Changes to a minibinder against pyroglutamyl peptidase I

Target, pyroglutamyl peptidase I from Cyanobacteriota (possibly a single domain): MAPILITSFRPWKAHQGINSSDVLLKQVTANLPDNAIILRSLPVNFDLAPIQVITHIVQYRPKVVICCGMAETRQSLTVEQWGTYQDQQLATPIHLPTLIKQTIHTRISHDAGDFVCNRLYYRVLKHLQEQSALALFVHIPLITPANRPLIEFDFLKIVEHLNSAC

Starting binder: NEEEDDEDYGAKTKKPKKGAQKEEYKRQLERIKEVLKDLAKNGKINKDFFELLEEKKELEKKIKEL

Folding the sequences together gives this model.
């Protein structure tokens, strides 16, 4: 079975050193499918993050790439329609409305907002153009004891859907 | 406003030492070399090979600048 590549970012602020995408991946690792390859703690760096992900894609040839980043201002998981770079944009070929049907609170976003997240998503989508492998960017809100079960549930449904549909 | 300066992000809030940043680039460069070697050894001189070769050149350029 072809692997699923799942990535997270390292903390980007000097305080705490917390990035909710990395926290989530750590929390759910035992529940991910056996064919998952996890690349945690990507540098918050416009050059290194895309290069590290693309190198893993070439090395492992995943059927799906799920890039995860933190969105401090959002209230739920969001899945991104577009990766954007210098007024160019690429859409994921994944049908997002179908993807989120089995989730409880996950929403579709049309503007990733964060330069590093957008640059990574765009570069991965561009690399995968005219290939069968698919890419998704998932933004993770700040995780609290109150929202943690919902975030974990929705994220695992997204992974399960993409693993079965490919 | 500070989020608009992503290229200077680490320098303005918390920045790695220049040596630590350079070492990250060197580690990625070695990883790319390993993947390129495996592709060549298996006869996979394809679109992915050439894309990683271009990335290798960019990393080498960045390492010289650091």
């Amino acid at each position: 079975m072809a692997p699923i590549l799942i990535t997270s970012f390292r903390p980007w602020k000097a305080h705490q050193g917390i990035n909710s995408s990395d926290v989530l991946l750590k929390q759910v690792t035992a529940n991910l499918p056996d064919n998952a390859i996890i690349l945690r703690s990507l540098p918050v760096n416009f050059d290194l993050a895309p290069i590290q992900v693309i190198t893993h894609i070439v090395q492992y040839r995943p059927k799906v790439v799920i890039c995860c980043g933190m969105a401090e201002t959002r209230q739920s998981l969001t899945v991104e329609q577009w990766g954007t770079y210098q007024d160019q944009q690429l859409a994921t070929p994944i049908h997002l409305p179908t993807l989120i049907k089995q989730t409880i609170h996950t929403r579709i976003s049309h503007d990733a907002g964060d330069f590093v997240c957008n640059r990574l998503y765009y570069r991965v989508l561009k690399h995968l153009q005219e290939q069968s492998a698919l890419a998704l960017f998932v933004h993770i809100p700040l995780i609290t004891p109150a929202n943690r079960p919902l975030i974990e549930f929705d994220f695992l449904k997204i992974v399960e859907h993409l693993n079965s549909a490919c | 406003n500070e989020e608009e300066d992503d290229e200077d992000y680490g320098a303005k809030t918390k920045k790695p030492k220049k040596g630590a940043q350079k070492e990250e680039y060197k580690r990625q460069l070695e990883r790319i070399k390993e993947v390129l070697k495996d592709l060549a050894k298996n006869g996979k001189i394809n679109k992915d090979f050439f894309e990683l070769l271009e990335e290798k050149k960019e990393l080498e350029k960045k390492i010289k600048e650091l």

All structures and binding effects described here were computed, and none was measured.

1. Glu24→His and Asp48→Tyr were predicted to weaken binding greatly relative to the starting design, which remained the reference. Glu24, in the binder's first helix, had formed a salt bridge with target Arg10. Asp48, in the second helix, had paired with target Arg61 and rested against Val58. The variant could not be placed reliably, perhaps because both charge pairs were gone.

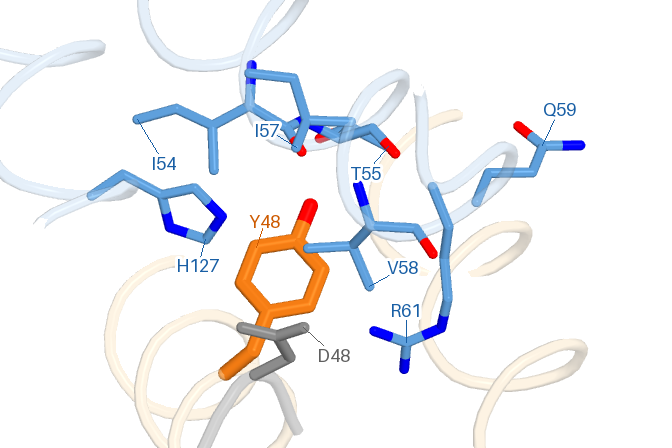
Asp48→Tyr, laid onto the earlier pose near target Val58, Arg61 and His127, with the old side chain gray, the new one orange and target residues blue. In every panel, a dashed line is a polar contact in that particular model; a bond that most other predictions lack is treated as absent in the text.

2. With Glu3→Asn and Glu55→Phe, the binder was predicted to bind better, and it became the reference. Position 3, in the N-terminal loop, made no consistent contact in either form. Position 55, in the second helix, exchanged a salt bridge with target Arg123 for packing against target Ile51 and Ile54. The binder shifted, bringing its Glu24 against target Pro43 and Leu48. Covering two isoleucines with a nonpolar ring was the likelier source of the gain.

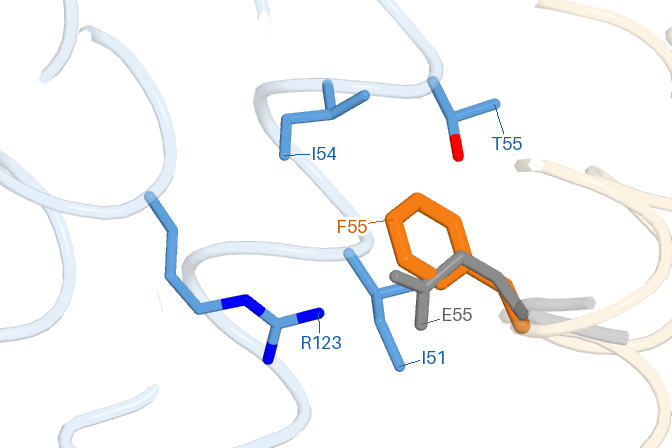
Glu55→Phe beside target Ile51, Ile54, Thr55 and Arg123.

3. Gln28→Met, Val35→Leu, Asp48→Gly and Glu51→Phe were together predicted to destabilize the complex severely. In the first helix, Met28 added contacts with target Ile51 and Thr55, and Leu35 still met target Gln59. In the second, Gly48 lost the salt bridge to target Arg61, and Phe51 lay against target His127 without the former hydrogen bond. The binder also moved. The extra packing may not have offset the polar losses and a helix-weakening glycine.

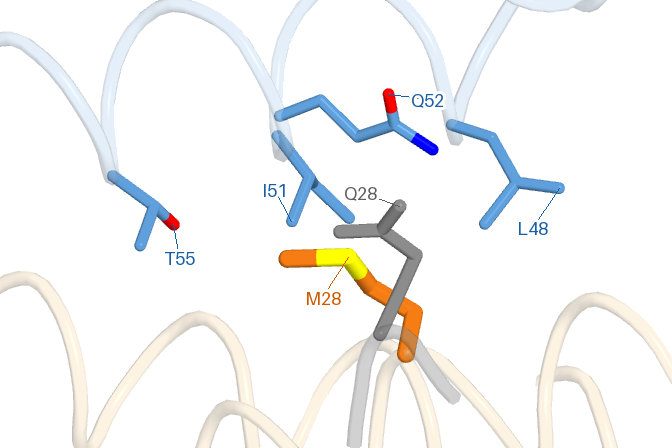
Gln28→Met among target Leu48, Ile51, Gln52 and Thr55.

4. The variant carrying Tyr9→Trp, Asp48→Asn, Leu52→Arg and Lys62→Arg was expected to be a much weaker binder. It had no dependable position on the target. In the reference, loop residue Tyr9 and second-helix Lys62 only grazed target Phe115 and Asp47, respectively, while Asp48 and Leu52 both lay against target Val58. Placing a charge at that nonpolar contact while neutralizing the partner of target Arg61 may have been costly.

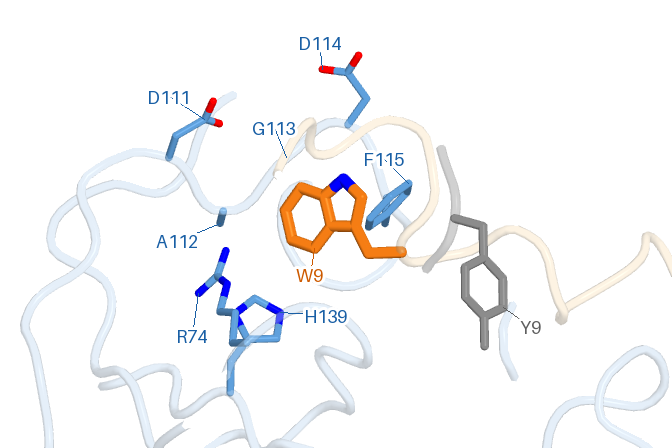
Tyr9→Trp, laid onto the earlier pose near target Asp114 and Phe115.

5. Glu4→Pro, Glu7→Gly, Asp8→Tyr and Arg31→Lys were predicted to strengthen binding, and all four entered the reference. The pose shifted, and three loop positions that had made little or no contact became engaged. Pro4 packed against target Phe46, Gly7 formed a backbone hydrogen bond with that residue, and Tyr8 lay against target Asn45. The unchanged Tyr9 settled against target Trp12 and Phe115 and bonded to the backbone of Val44. Lys31, in the first helix, kept a hydrogen bond to target Gln59 but left Thr55 and His56. A less acidic loop plausibly suited this aromatic surface, although no single change could be credited.

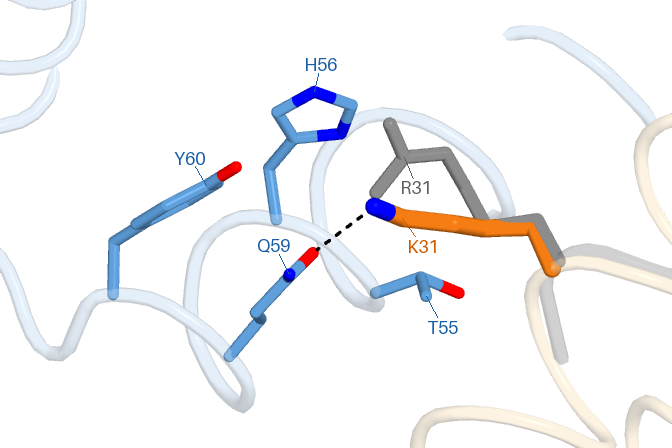
Arg31→Lys near target Thr55, His56, Gln59 and Tyr60.

6. For Lys31→Thr with Val35→Asn, the prediction was far weaker binding. The shorter Thr31 lost the hydrogen bond to target Gln59, and polar Asn35 only brushed target Thr55 and Gln59, where valine had packed. The loop also rearranged, with binder Ala11 leaving target Trp12, Lys13 and Ala14. This stretch of the first helix appeared to need both reach and nonpolar contact.

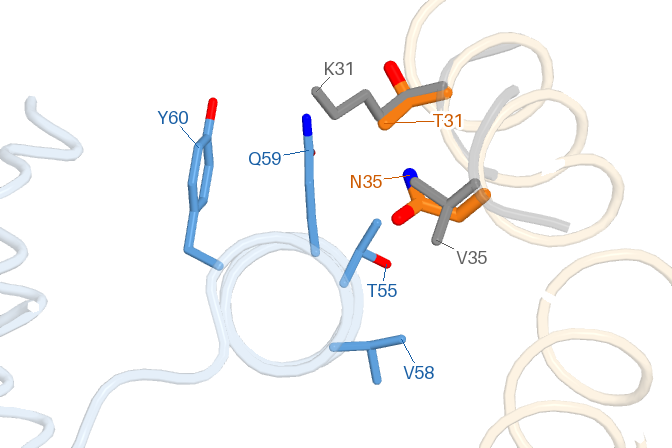
Val35→Asn and Lys31→Thr near target Thr55, Val58 and Gln59.

7. Glu2→Asp and Asn3→Asp left predicted binding essentially unchanged, and the reference was kept. Glu2 had packed against target Phe115 and made a backbone hydrogen bond to Arg119, while Asn3 had grazed target Tyr85 and Arg119. Neither aspartate held a contact, and in the shifted pose binder Tyr9 left target Val44 and Val116. These loop contacts therefore seemed dispensable or replaceable.

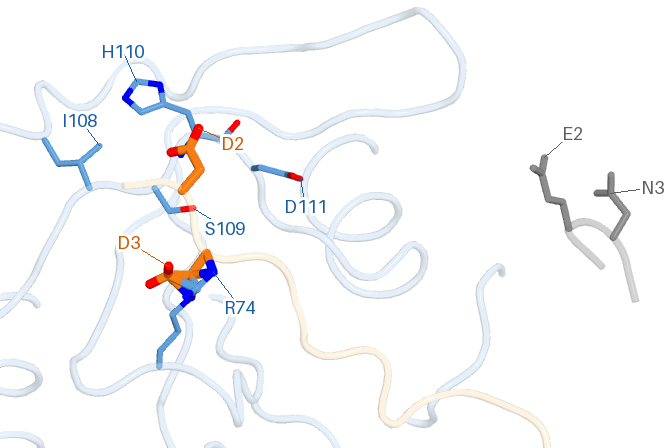
Glu2→Asp and Asn3→Asp near target Arg74, His110 and Asp111, with the old binder laid onto the new pose.

8. The combination of Tyr8→Phe, Ala11→Gly, Thr13→Ser and Lys31→Arg was predicted to bind worse. In the shifted loop, Phe8 moved from target Asn45 to Trp12, Lys13 and Glu72. Gly11 lost the backbone hydrogen bond to target Trp12, Ser13 made no lasting contact, and binder Pro4 and Gly7 left target Phe46. Arg31 added contacts with target Thr55 and His56, but these may not have made up for a looser loop.

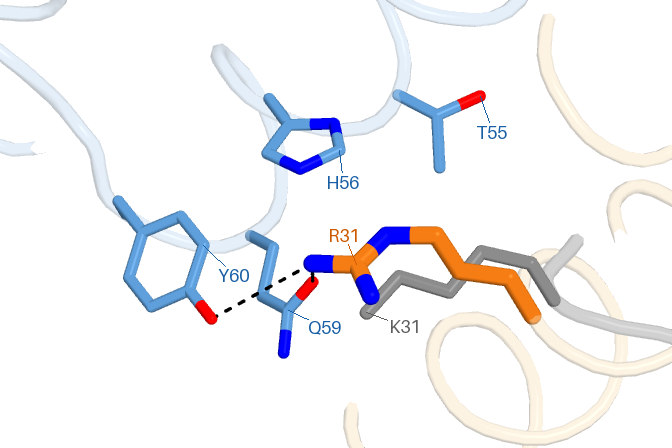
Lys31→Arg beside target Thr55, His56 and Gln59.

9. Ile32→Met and Leu39→Gln, both in the first helix, were expected to give a far weaker binder. Met32 packed against target Ile51, which isoleucine had only skimmed. Gln39 stayed against target Val58 and added a hydrogen bond to Arg61. These local gains did not explain the outcome. An amide may have covered the valine less favorably than leucine, and binder Tyr9 and Ala11 also lost backbone bonds to the target.

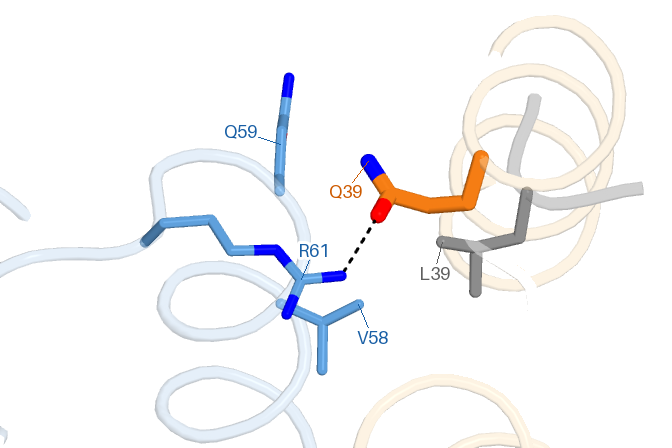
Leu39→Gln beside target Val58, Gln59 and Arg61.

10. Asn1→Glu, Lys14→Glu, Leu39→Arg and Glu58→Trp were predicted to destabilize the complex. Neither new loop glutamate held a contact, although Lys14 had packed against target Pro11, Trp12 and Lys13 and bonded to the backbone of Gln16. Arg39 still met target Val58 but brought a positive charge close to Arg61. These costs probably outweighed any benefit from Trp58, in the second helix, which replaced a like-charge approach to target Asp47 with packing against Asp47 and Ile51.

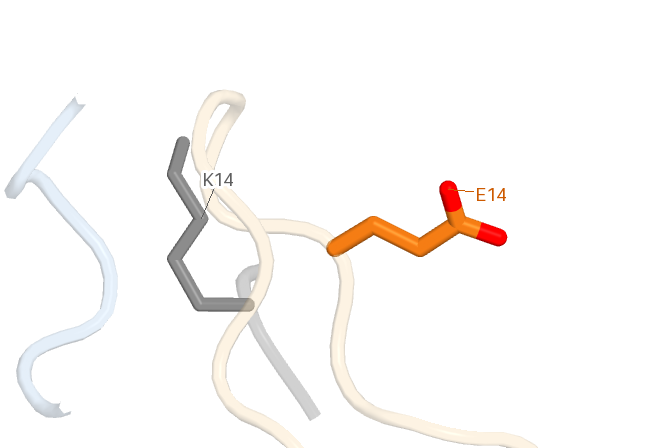
Lys14→Glu, with the old binder laid onto the new pose and no target residue close enough to be drawn.

11. Tyr8→Asn with Ile32→Asn was predicted to bind about as well as the reference, which was retained. Asn8 gave up the contact with target Asn45, and as the pose shifted, binder Gly7 and Tyr9 lost their backbone bonds to the target. Asn32 turned a marginal contact into a hydrogen bond with target Thr55. Either the effects cancelled or neither position mattered much.

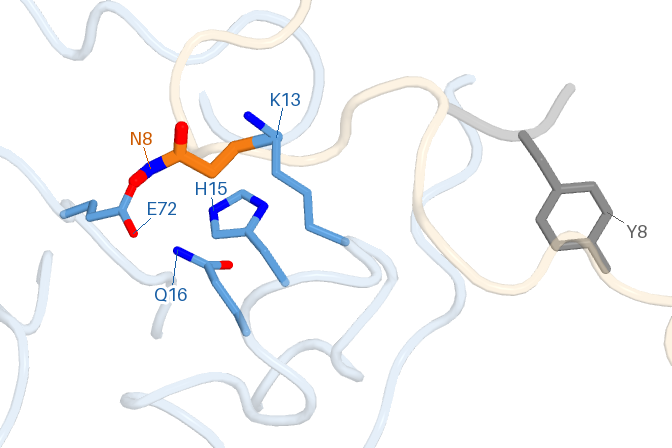
Tyr8→Asn near target Lys13, His15, Gln16 and Glu72, with the old binder laid onto the new pose.

12. Weaker binding was predicted for Gln28→Leu with Leu52→Phe. Leu28 kept the packing against target Leu48, Ile51 and Gln52 but could not hydrogen-bond to Thr55. Phe52 spread from target Val58 onto Ile54 and Thr55, while binder Lys31 lost its bond to target Gln59 and binder Leu39 left Val58. The larger ring may have displaced its neighbors, or the missing amide may have mattered.

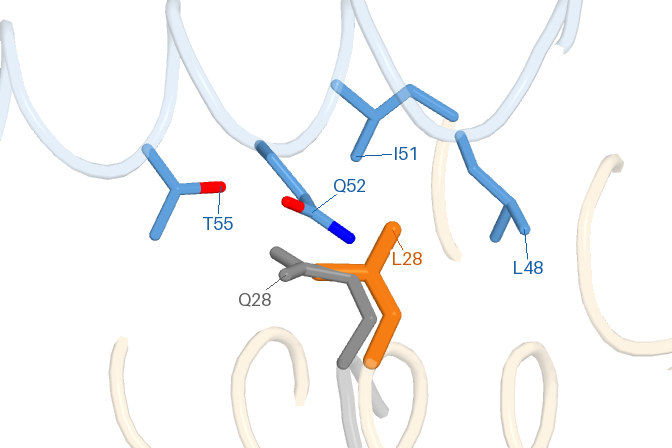
Gln28→Leu among target Leu48, Ile51, Gln52 and Thr55.

13. Restoring two starting residues through Asn3→Glu and Lys31→Arg was predicted to weaken binding. Position 3 remained at the fringe, near target Arg119. Arg31 packed against target Thr55 and His56 without the bond to Gln59, and binder Tyr9 lost its hold on target Val44. Since an acidic residue at position 3 had been tolerated in round 7, the arginine was the likelier cause.

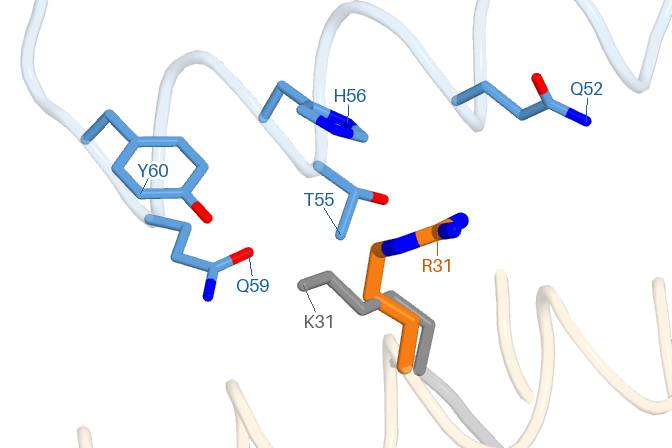
Lys31→Arg near target Gln52, Thr55, His56 and Gln59.

14. Pro4→Lys, Tyr9→Leu, Glu51→Leu and Phe55→Gln produced what was expected to be a weaker binder. Lys4 left target Phe46. Leu9 touched only target Phe115, whereas tyrosine had also reached Trp12, Val44, Phe46 and Val116. In the second helix, Leu51 could not hydrogen-bond to target His127, and Gln55 met target Ile51 but not Ile54. Every change removed contacts, so the loss could not be assigned to one.

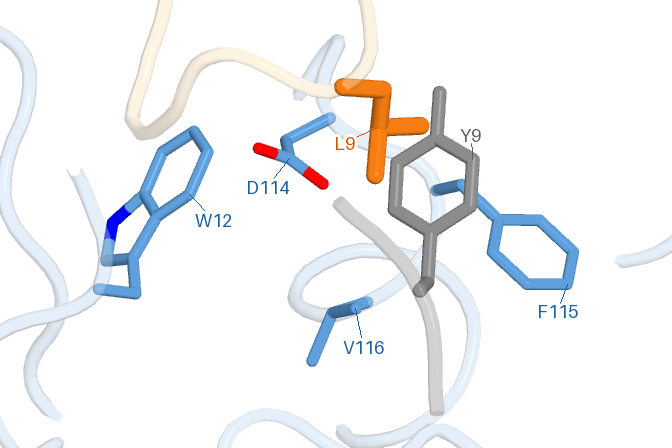
Tyr9→Leu near target Trp12, Phe115 and Val116, with the old binder laid onto the new pose.

15. With Lys31→Arg and Asp48→Tyr, the design was predicted to bind worse. Arg31 hydrogen-bonded to both target His56 and Gln59. Tyr48 extended from target Val58 to His127 and Gln131, forming a hydrogen bond with the latter. Only binder Leu39 lost a contact, with target Val58, so the contacts offered little explanation. Removing a negative charge near target Arg61 may have contributed, although this reference had no salt bridge there.

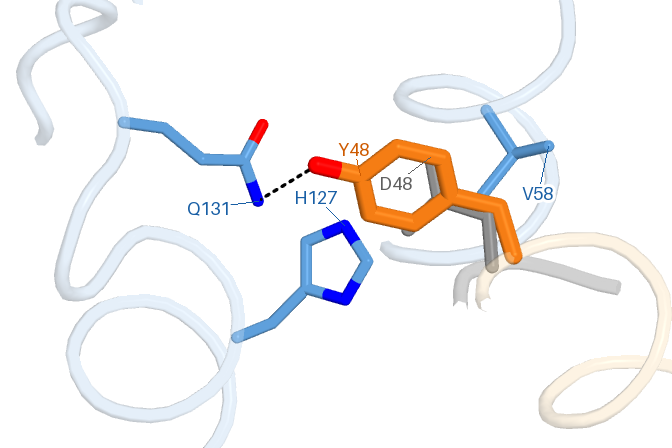
Asp48→Tyr beside target Val58, His127 and Gln131.

16. Asn1→Gln and Phe55→Ala were predicted to destabilize the complex. Gln1, at the tip of the loop, picked up a contact with target Phe115, while binder Tyr9 and Ala11 lost some of theirs. Ala55 still touched target Ile51 but fell short of Ile54. Together with rounds 2 and 14, this suggested that a large nonpolar side chain spanning both isoleucines was preferred.

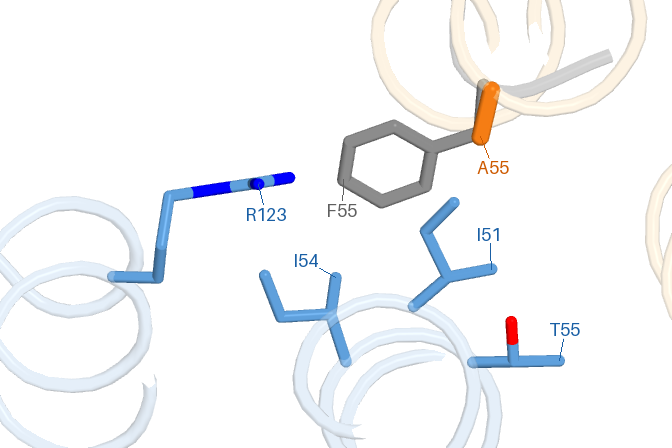
Phe55→Ala near target Ile51, Ile54, Thr55 and Arg123.

The best design was that of round 5, which was predicted to bind far better than the start and had a confidently modelled interface. It carried Glu3→Asn, Glu4→Pro, Glu7→Gly, Asp8→Tyr, Arg31→Lys and Glu55→Phe.

Final binder: NENPDDGYYGAKTKKPKKGAQKEEYKRQLEKIKEVLKDLAKNGKINKDFFELLEFKKELEKKIKEL

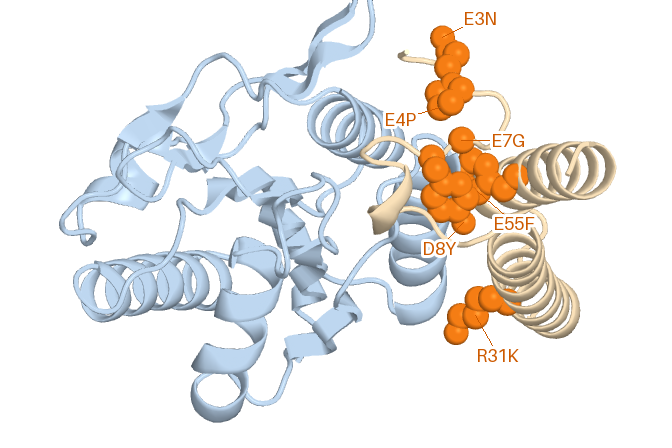
The whole final complex, with the target pale blue, the binder pale orange and the side chains that differ from the start as orange spheres.

The predictions favored nonpolar cover for the target helix running from Asp47 to Gln59, although no change was tested alone. Binder Phe55 spanned target Ile51 and Ile54, Leu39 and Leu52 covered Val58, and Val35 met Thr55 and Gln59. Polar partners surrounded this core: binder Glu24 for target Arg10, Gln28 for Thr55, Lys31 for Gln59, Glu51 for His127 and Lys62 for Asp47. A less acidic loop was also favored, with binder Pro4, Gly7, aromatic Tyr9, Ala11 and Lys14 lying along the target surface around Trp12, Phe46 and Phe115. Binder positions 2, 3, 8 and 32 appeared more tolerant.

The predictions disfavored designs with small or polar replacements for Phe55, polar or charged residues at 35, 39 or 52, arginine or threonine in place of Lys31, or any tested substitute for Asp48. Extra bulk or hydrogen bonds did not by themselves signal better predicted binding, particularly when existing contacts were lost.